Researcher: This site mixes exposed strand backbone, greasy side chains, scattered charges and a glycine-rich loop with few side chains to grip. How does a 79-residue minibinder satisfy them all? The target is a filamentous hemagglutinin N-terminal domain-containing protein from Pseudomonadota.

Target sequence: INQHTDKLITNWQDFSVAGGERVSFKQPDVKSVALNRVIGTNGSQIHGQIDANGKVFVVNPNGVVFGAGAQVNVGGLVASTKDISDKDFLAGTYRFSGTSGHSVENAGTITAAEGGSVALLG

Starting binder: DIIYLSPGWKEIFREPNEVIYQDKGRLVVIIRNVKSDKEVLRLKRKYEYVLEKSNLIYINLILFAGDDVIIFDLYKKHQ

Here is the predicted structure of the unmutated complex.
């Protein structure tokens, strides 16, 4: 995924990474943020690799699972079952709201770059 | 809800509802039990001021307000 702007919103029907797959976000700089909102009905299953030079948000009310083989190497991560509006995201006010009955689980390896953080919300 | 920090973050402040970590010129500030949108705004403005008056270059402000989580990426303004 090549991101050419400071902020990118992508609405996915499904967002999952199979074992052996690799999803790379190539972003303009480390302050860049990519929002990956899942609008379909399936939870996100992350068993492969996610790489990004900036920040990546994964929003899926149906749950997000990082499996034991998952390797996430990003400048920062928010994985959330709570939703965020396009308006708030673009304004830089990252308000995650709601309760879905699903969860974010991590059995894998999530690494933030120097100065980064990881938030698992839900 | 879970917040993970990369290696190198050091806890520099802890109260029952507020924890601050620092790594070089960067802070992560985690505040729980935030009661209102007015308090969210007050905290944003407070830490914008802290950023302006310090040698810090970045504050990641994470606020837990009931069912909501509000996150701000506060960068030192380019002047």
């Amino acid at each position: 995924i090549n991101q050419h702007t400071d902020k990118l919103i992508t609405n996915w029907q499904d967002f999952s990474v199979a074992g052996g797959e690799r999803v790379s976000f190539k972003q303009p700089d480390v302050k860049s943020v990519a929002l990956n909102r899942v609008i379909g009905t399936n939870g996100s299953q992350i068993h492969g690799q996610i790489d990004a030079n900036g920040k990546v948000f994964v929003v899926n009310p149906n749950g997000v699972v990082f499996g034991a083989g998952a390797q996430v190497n990003v400048g920062g991560l928010v994985a959330s079952t709570k939703d965020i509006s396009d308006k708030d995201f673009l304004a830089g006010t990252y308000r995650f709201s709601g309760t879905s009955g699903h969860s974010v689980e991590n059995a894998g390896t999530i690494t933030a770059a120097e100065g980064g953080s990881v938030a698992l919300l839900g | 809800d879970i917040i993970y920090l990369s290696p190198g973050w050091k806890e520099i402040f802890r109260e029952p509802n507020e924890v601050i970590y620092q790594d070089k010129g960067r802070l992560v500030v985690i505040i729980r039990n935030v009661k209102s949108d007015k308090e969210v705004l007050r905290l944003k403005r407070k830490y914008e001021y802290v950023l302006e008056k310090s040698n810090l270059i970045y504050i990641n402000l994470i606020l837990f307000a009931g069912d909501d989580v509000i996150i701000f990426d506060l960068y030192k303004k380019h002047q």

Modeller: The starting binder pairs one strand with target Val118 and Leu120 and another with target Tyr94 and Phe96, with salt bridges around them. All structures and binding outcomes here are computed, and none is measured. Mutations are always in the binder, and each mutant is compared with the parent sequence, the best design so far.

Researcher: What about isoleucine 2 to leucine, arginine 26 to leucine and isoleucine 71 to methionine? In that order, they contact target Leu120, Gly115, and Tyr94 with Phe96.

Modeller: Predicted binding is essentially unchanged, so the parent stays. Leu2 adds side-chain contact with target Leu120, Leu26 reaches target Glu114, and Met71 trades target Phe96 for Val78 and Leu121. The strand pairing survives, which may explain the tolerance.

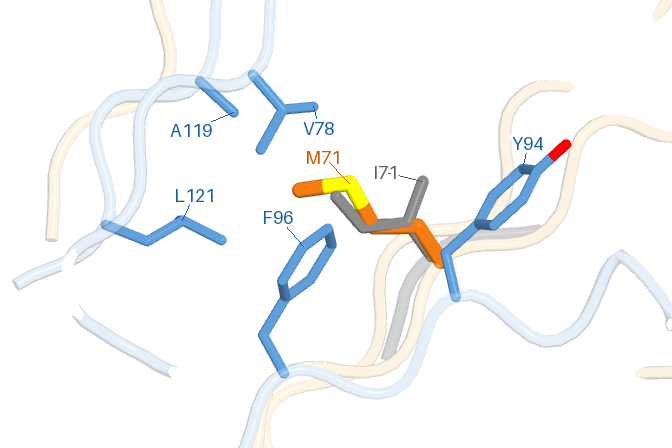
Isoleucine 71 to methionine near target Val78, Tyr94, Phe96 and Leu121, with the old side chain gray, the new one orange and target residues blue. Each close-up shows one of several predicted models, with close polar atoms joined by dashes; the text follows the consensus of the predictions, so the two can differ.

Researcher: Arginine 26 to tryptophan, with aspartate 37 to glycine? Arg26 lies against target Gly115, and Asp37 forms a salt bridge with target Arg95.

Modeller: This mutant underperforms badly in silico. It has no reliable docked position, so reasons are tentative: tryptophan may crowd the loop, while glycine removes a charge partner and could loosen the binder's helix.

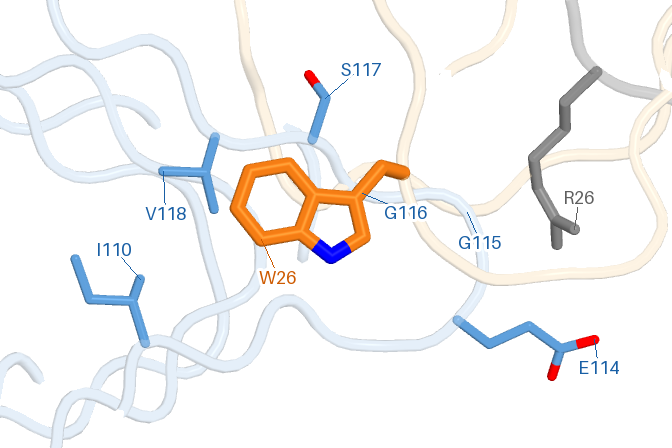
Arginine 26 to tryptophan, overlaid on the parent pose beside target Glu114, Gly115 and Gly116.

Researcher: Tyrosine 4 to asparagine, aspartate 23 to arginine and aspartate 68 to leucine? Tyr4 covers target Val118 and Leu120, Asp23 sits near the like-charged target Glu114, and Asp68 bonds with target Arg95 and Ser97.

Modeller: Predicted binding is sharply reduced, and the placement is again uncertain. Losing both an aromatic cover and a salt bridge probably outweighs any relief of repulsion.

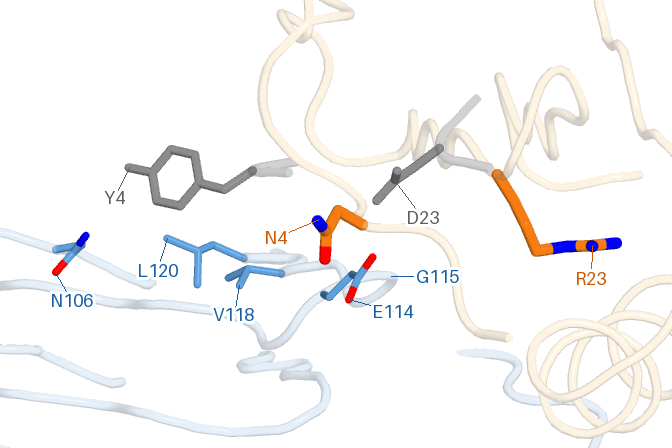
Tyrosine 4 to asparagine and aspartate 23 to arginine, overlaid on the parent pose near target Glu114, Val118 and Leu120.

Researcher: Arginine 26 to tyrosine, with isoleucine 62 to phenylalanine? Arg26 meets target Gly115, while Ile62 has no lasting target contact.

Modeller: The mutant outperforms in silico and becomes the parent sequence. Tyr26 lies across target Glu114 and Gly115, and Phe62 grazes target Ser117 and Ala119. Binder Ile3 leaves target Ala119, and binder Asp23 is no longer close to Glu114. A flat ring may suit the exposed loop, though either mutation could be responsible.

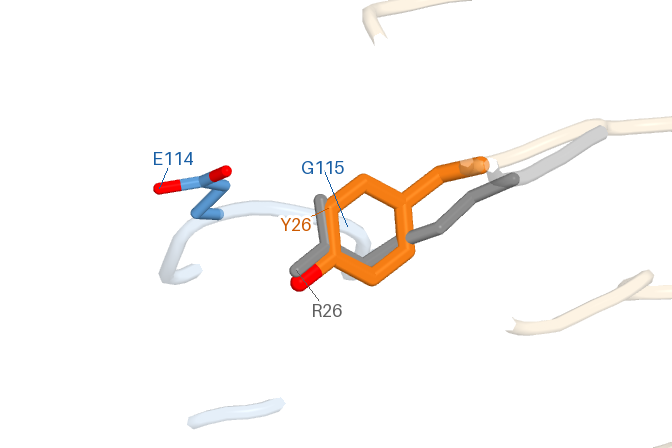
Arginine 26 to tyrosine beside target Glu114 and Gly115.

Researcher: Tryptophan 9 to phenylalanine and asparagine 60 to glutamine? Trp9 rests on target Gly115, and Asn60 hydrogen-bonds to target Ser117.

Modeller: Predicted binding is improved, and both mutations carry forward. Each keeps its contact, while binder Ser6 gains contact with target Ala112 and hydrogen bonds to the backbone of Gly115 and Gly116. The smaller ring may let the two loops settle together.

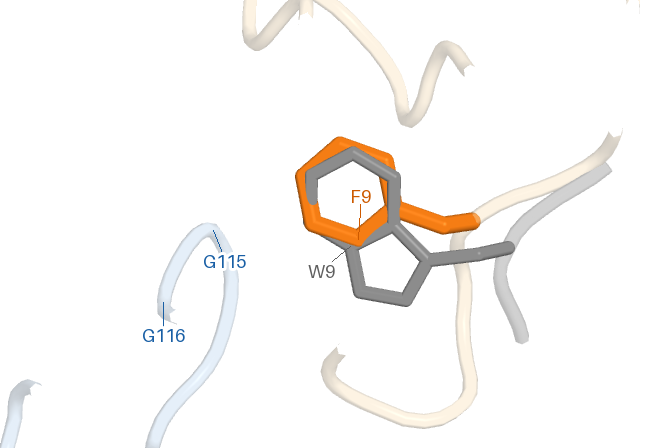
Tryptophan 9 to phenylalanine beside target Gly115 and Gly116.

Researcher: Serine 6 to methionine and aspartate 73 to phenylalanine? Ser6 makes those loop bonds, and Asp73 pairs with target Lys55.

Modeller: That combination underperforms in silico. Met6 spreads over target Thr111, Ala112 and Gly116, and Phe73 over target Lys55, Phe57 and Tyr94. The extra greasy contact apparently fails to repay the lost salt bridge and serine's bond to Gly115.

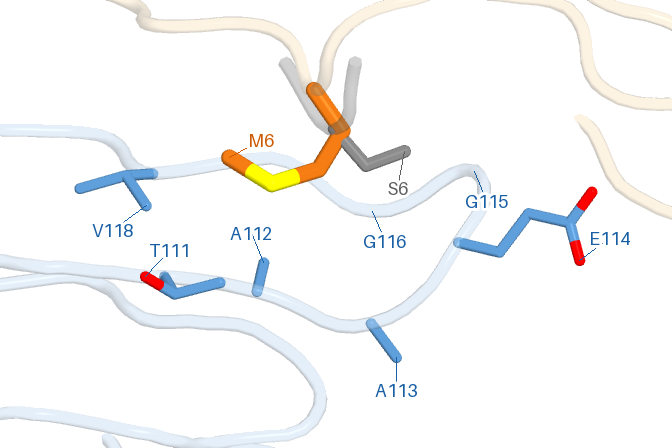
Serine 6 to methionine near target Thr111, Ala112, Gly115 and Gly116.

Researcher: Phenylalanine 9 to tyrosine and phenylalanine 13 to glycine? Phe9 touches target Gly115, and Phe13 makes no regular target contact.

Modeller: Predicted binding is reduced, although Tyr9 adds a hydrogen bond to the backbone of target Gly115. The contacts don't explain this; glycine may destabilize the binder's own strand.

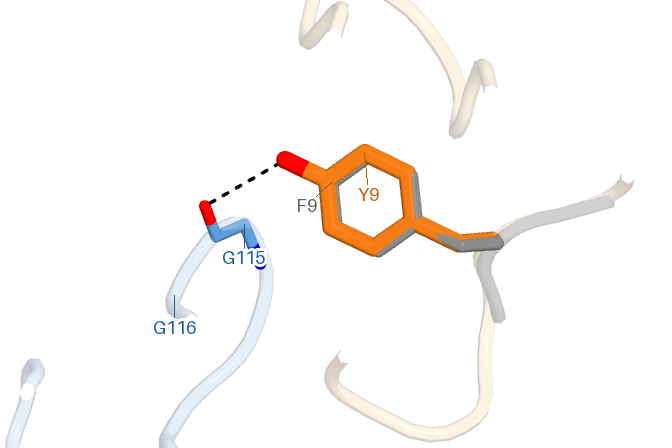
Phenylalanine 9 to tyrosine beside target Gly115 and Gly116.

Researcher: Lysine 24 to tyrosine, aspartate 67 to asparagine and aspartate 73 to glutamine? Lys24 and Asp73 form salt bridges with target Glu114 and Lys55, and Asp67 contacts target Lys82 and Thr99.

Modeller: The mutant underperforms by a wide margin in silico. Asn67 keeps its contacts, but Tyr24 disengages, and Gln73 merely leans on target Lys55 and Tyr94. The lost charge pairing is the likely cost.

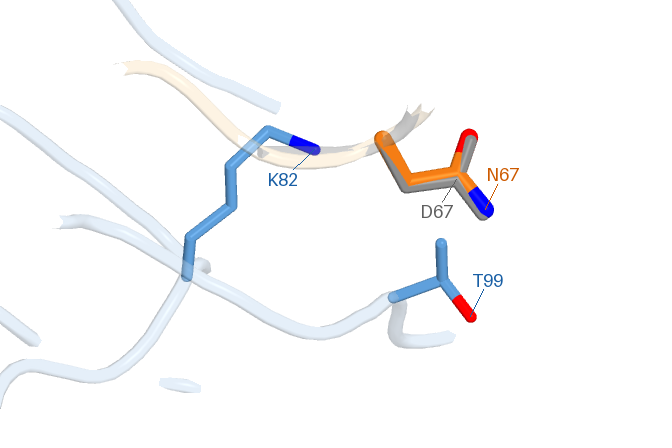
Aspartate 67 to asparagine near target Lys82 and Thr99.

Researcher: Isoleucine 2 to threonine, valine 50 to isoleucine and alanine 65 to leucine? Only Ile2 steadily contacts the target, through a backbone bond to Leu120.

Modeller: Predicted binding is improved, making this the parent sequence. Thr2 keeps that bond, Ile50 stays out of the interface, and Leu65 brushes target Arg95. So little changes at the interface that the gain may come from the binder's own fold.

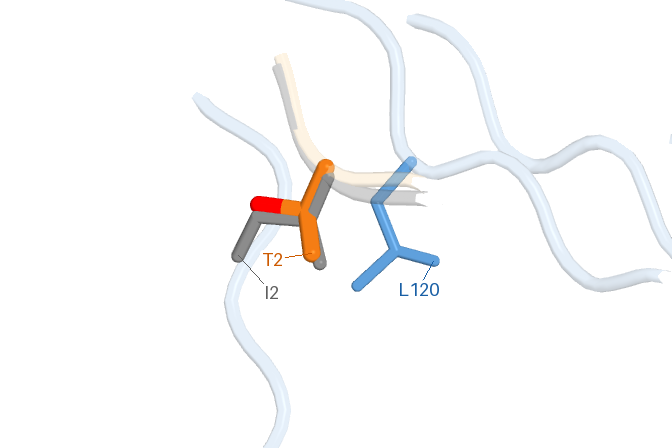
Isoleucine 2 to threonine beside target Leu120.

Researcher: Glutamine 60 to serine and aspartate 67 to arginine? Gln60 hydrogen-bonds to target Ser117, and the backbone of Asp67 to target Lys82.

Modeller: Here predicted binding is greatly reduced. Ser60 seems too short to keep its bond. Arg67 retains the backbone bond and touches target Thr99, but its positive charge may be unwelcome beside Lys82.

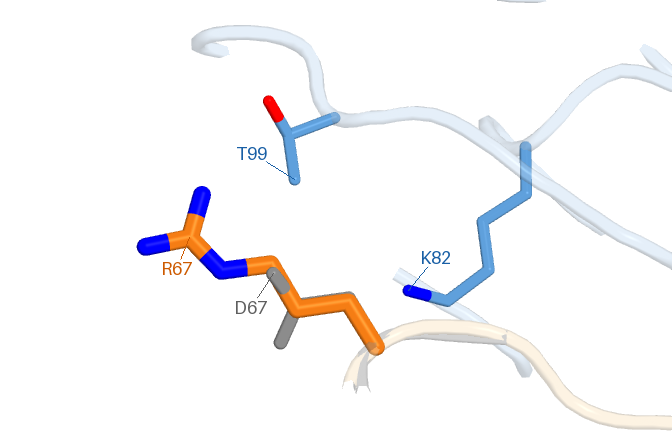
Aspartate 67 to arginine near target Lys82 and Thr99.

Researcher: Tyrosine 58 to tryptophan and tyrosine 75 to histidine? Tyr58 skims target Lys55 and Gly115, while Tyr75 lies along target Lys31 and hydrogen-bonds to Lys55.

Modeller: In silico, the pair underperforms. Trp58 reaches target Val30 and bonds to the backbone of Gly115, but His75 keeps only the Lys31 contact. Its lost bond to Lys55 may matter more than those gains.

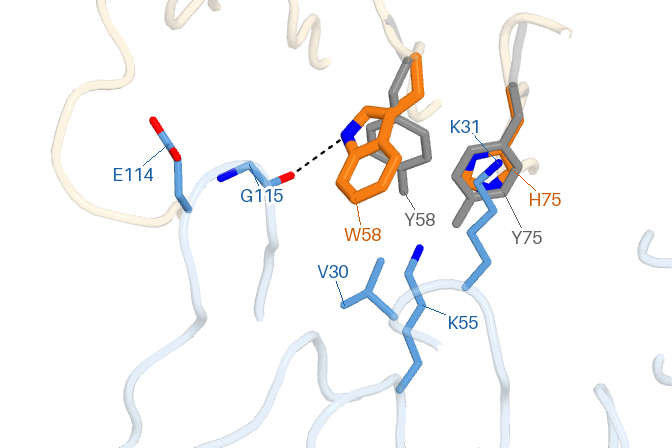
Tyrosine 58 to tryptophan and tyrosine 75 to histidine near target Val30, Lys31, Lys55 and Gly115.

Researcher: Phenylalanine 9 to asparagine and valine 69 to isoleucine? Phe9 covers target Gly115, and Val69 pairs with target Phe96 and touches Leu121.

Modeller: Predicted binding is strongly reduced. Ile69 keeps its contacts and adds target Lys82, but Asn9 lets go of the loop. Binder Asp1 and Tyr75 also lose their hold on target Leu121 and Lys55, respectively. The missing ring is the likelier cause.

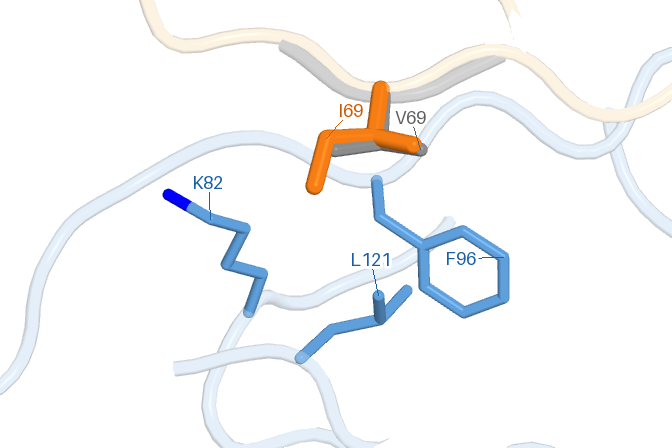
Valine 69 to isoleucine near target Lys82, Phe96 and Leu121.

Researcher: Aspartate 1 to leucine and phenylalanine 9 to threonine? Asp1 touches target Leu121 and bonds to the backbone of Gly122, and Phe9 sits on target Gly115.

Modeller: This mutant underperforms severely in silico. Leu1 keeps only the Leu121 contact, Thr9 makes no stable contact, and binder Tyr4 shifts from target Leu120 toward Asn106. Again, a small polar residue seems unable to replace the ring.

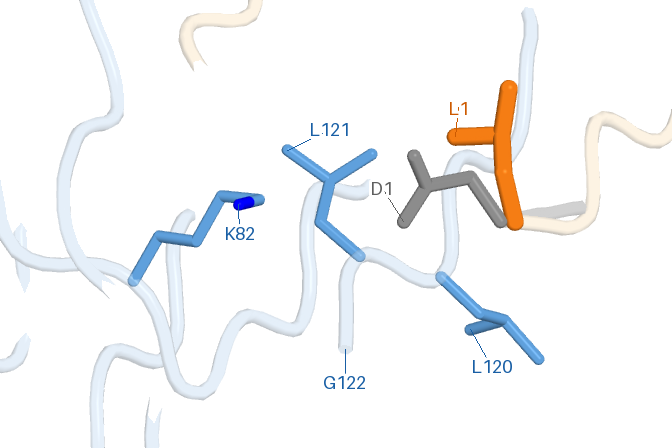
Aspartate 1 to leucine near target Leu120, Leu121 and Gly122.

Researcher: Tyrosine 4 to histidine and leucine 5 to asparagine? Tyr4 spans target Val118 and Leu120, and Leu5 only grazes target Gly116 and Ser117.

Modeller: Predicted binding is reduced. His4 holds Val118 but misses Leu120, and Asn5 stays marginal. A smaller, more polar ring probably covers this greasy patch less well.

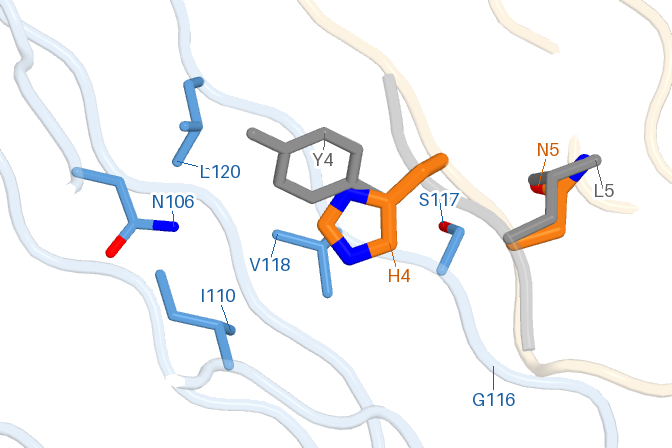
Tyrosine 4 to histidine and leucine 5 to asparagine near target Gly116, Ser117, Val118 and Leu120.

Researcher: Threonine 2 to isoleucine and arginine 14 to valine? Thr2 pairs with the backbone of target Leu120, and Arg14 has no steady partner on the target.

Modeller: The mutant underperforms in silico, with unchanged contacts that offer no explanation. It fits a preference for threonine at position 2, but Val14 could equally be responsible.

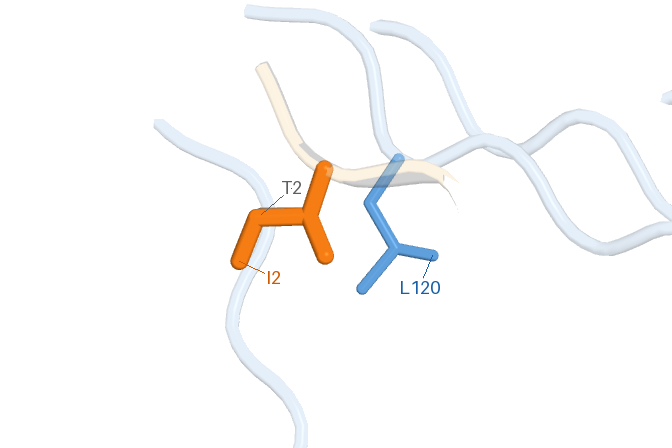
Threonine 2 to isoleucine beside target Leu120.

Researcher: Aspartate 37 to alanine and isoleucine 70 to glutamine? Both contact target Arg95, Asp37 through a salt bridge.

Modeller: Predicted binding is reduced. Gln70 stays against Arg95 and bonds to the backbone of target Thr93 and Tyr94. However, Ala37 loses the salt bridge, and binder Asp68 loses its bonds to target Arg95 and Ser97. Leaving that arginine without acidic partners is the probable penalty.

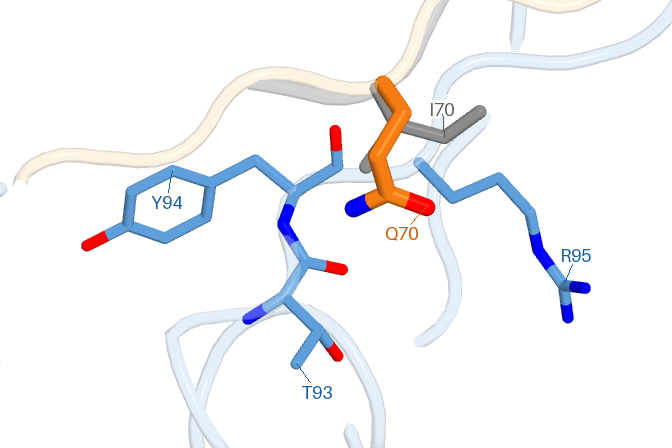
Isoleucine 70 to glutamine near target Thr93, Tyr94 and Arg95.

Researcher: Aspartate 1 to serine and isoleucine 70 to valine? Asp1 contacts target Leu121 and Gly122, and Ile70 rests against target Arg95.

Modeller: This one outperforms in silico and becomes the parent sequence. Ser1 still touches Leu121 and Val70 still touches Arg95. The bond to Gly122 disappears, so it seems dispensable, but the contacts don't account for the gain.

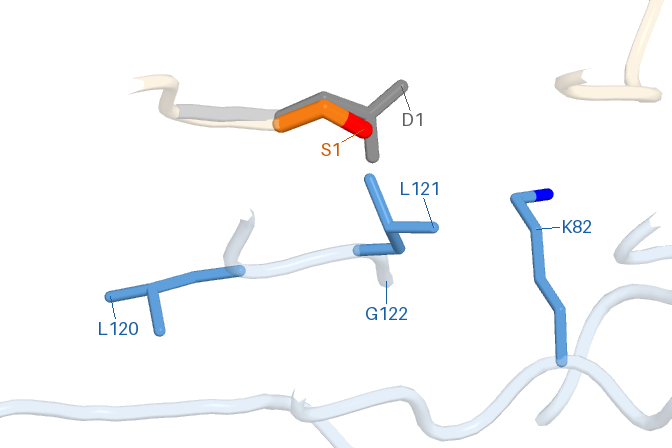
Aspartate 1 to serine near target Leu120, Leu121 and Gly122.

Researcher: Which design is best overall?

Modeller: That last mutant, whose predicted binding is greatly improved over the start, with a confidently modelled interface. It carries Ser1, Thr2, Phe9, Tyr26, Ile50, Gln60, Phe62, Leu65 and Val70.

Final binder: STIYLSPGFKEIFREPNEVIYQDKGYLVVIIRNVKSDKEVLRLKRKYEYILEKSNLIYIQLFLFLGDDVVIFDLYKKHQ

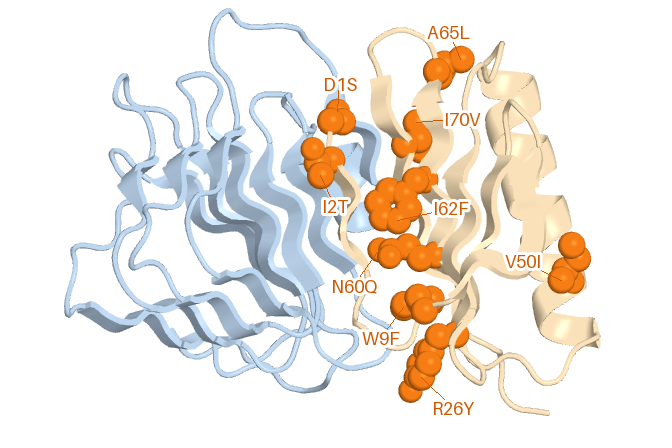
The final complex, with the target pale blue, the binder pale orange and side chains that differ from the start as orange spheres.

Researcher: What does this target want from a binder?

Modeller: Mutations came in groups, so individual preferences are inferences. The predictions favor backbone pairing from binder positions 2, 4, 69 and 71, with tyrosine at 4 covering target Val118 and Leu120. At the target's glycine-rich loop, they favor serine at 6, phenylalanine at 9 and tyrosine at 26, with glutamine at 60 reaching target Ser117.

They also favor complementary charges: binder Lys24 for target Glu114, binder Asp37 and Asp68 for target Arg95, and binder Asp73, helped by Tyr75, for target Lys55. They disfavor small polar residues at 4 or 9, a short side chain at 60, and possibly arginine at 67 or glycine within a binder strand or helix. Above all, avoid trading a salt bridge for other contacts: every mutant that removes one underperforms in silico.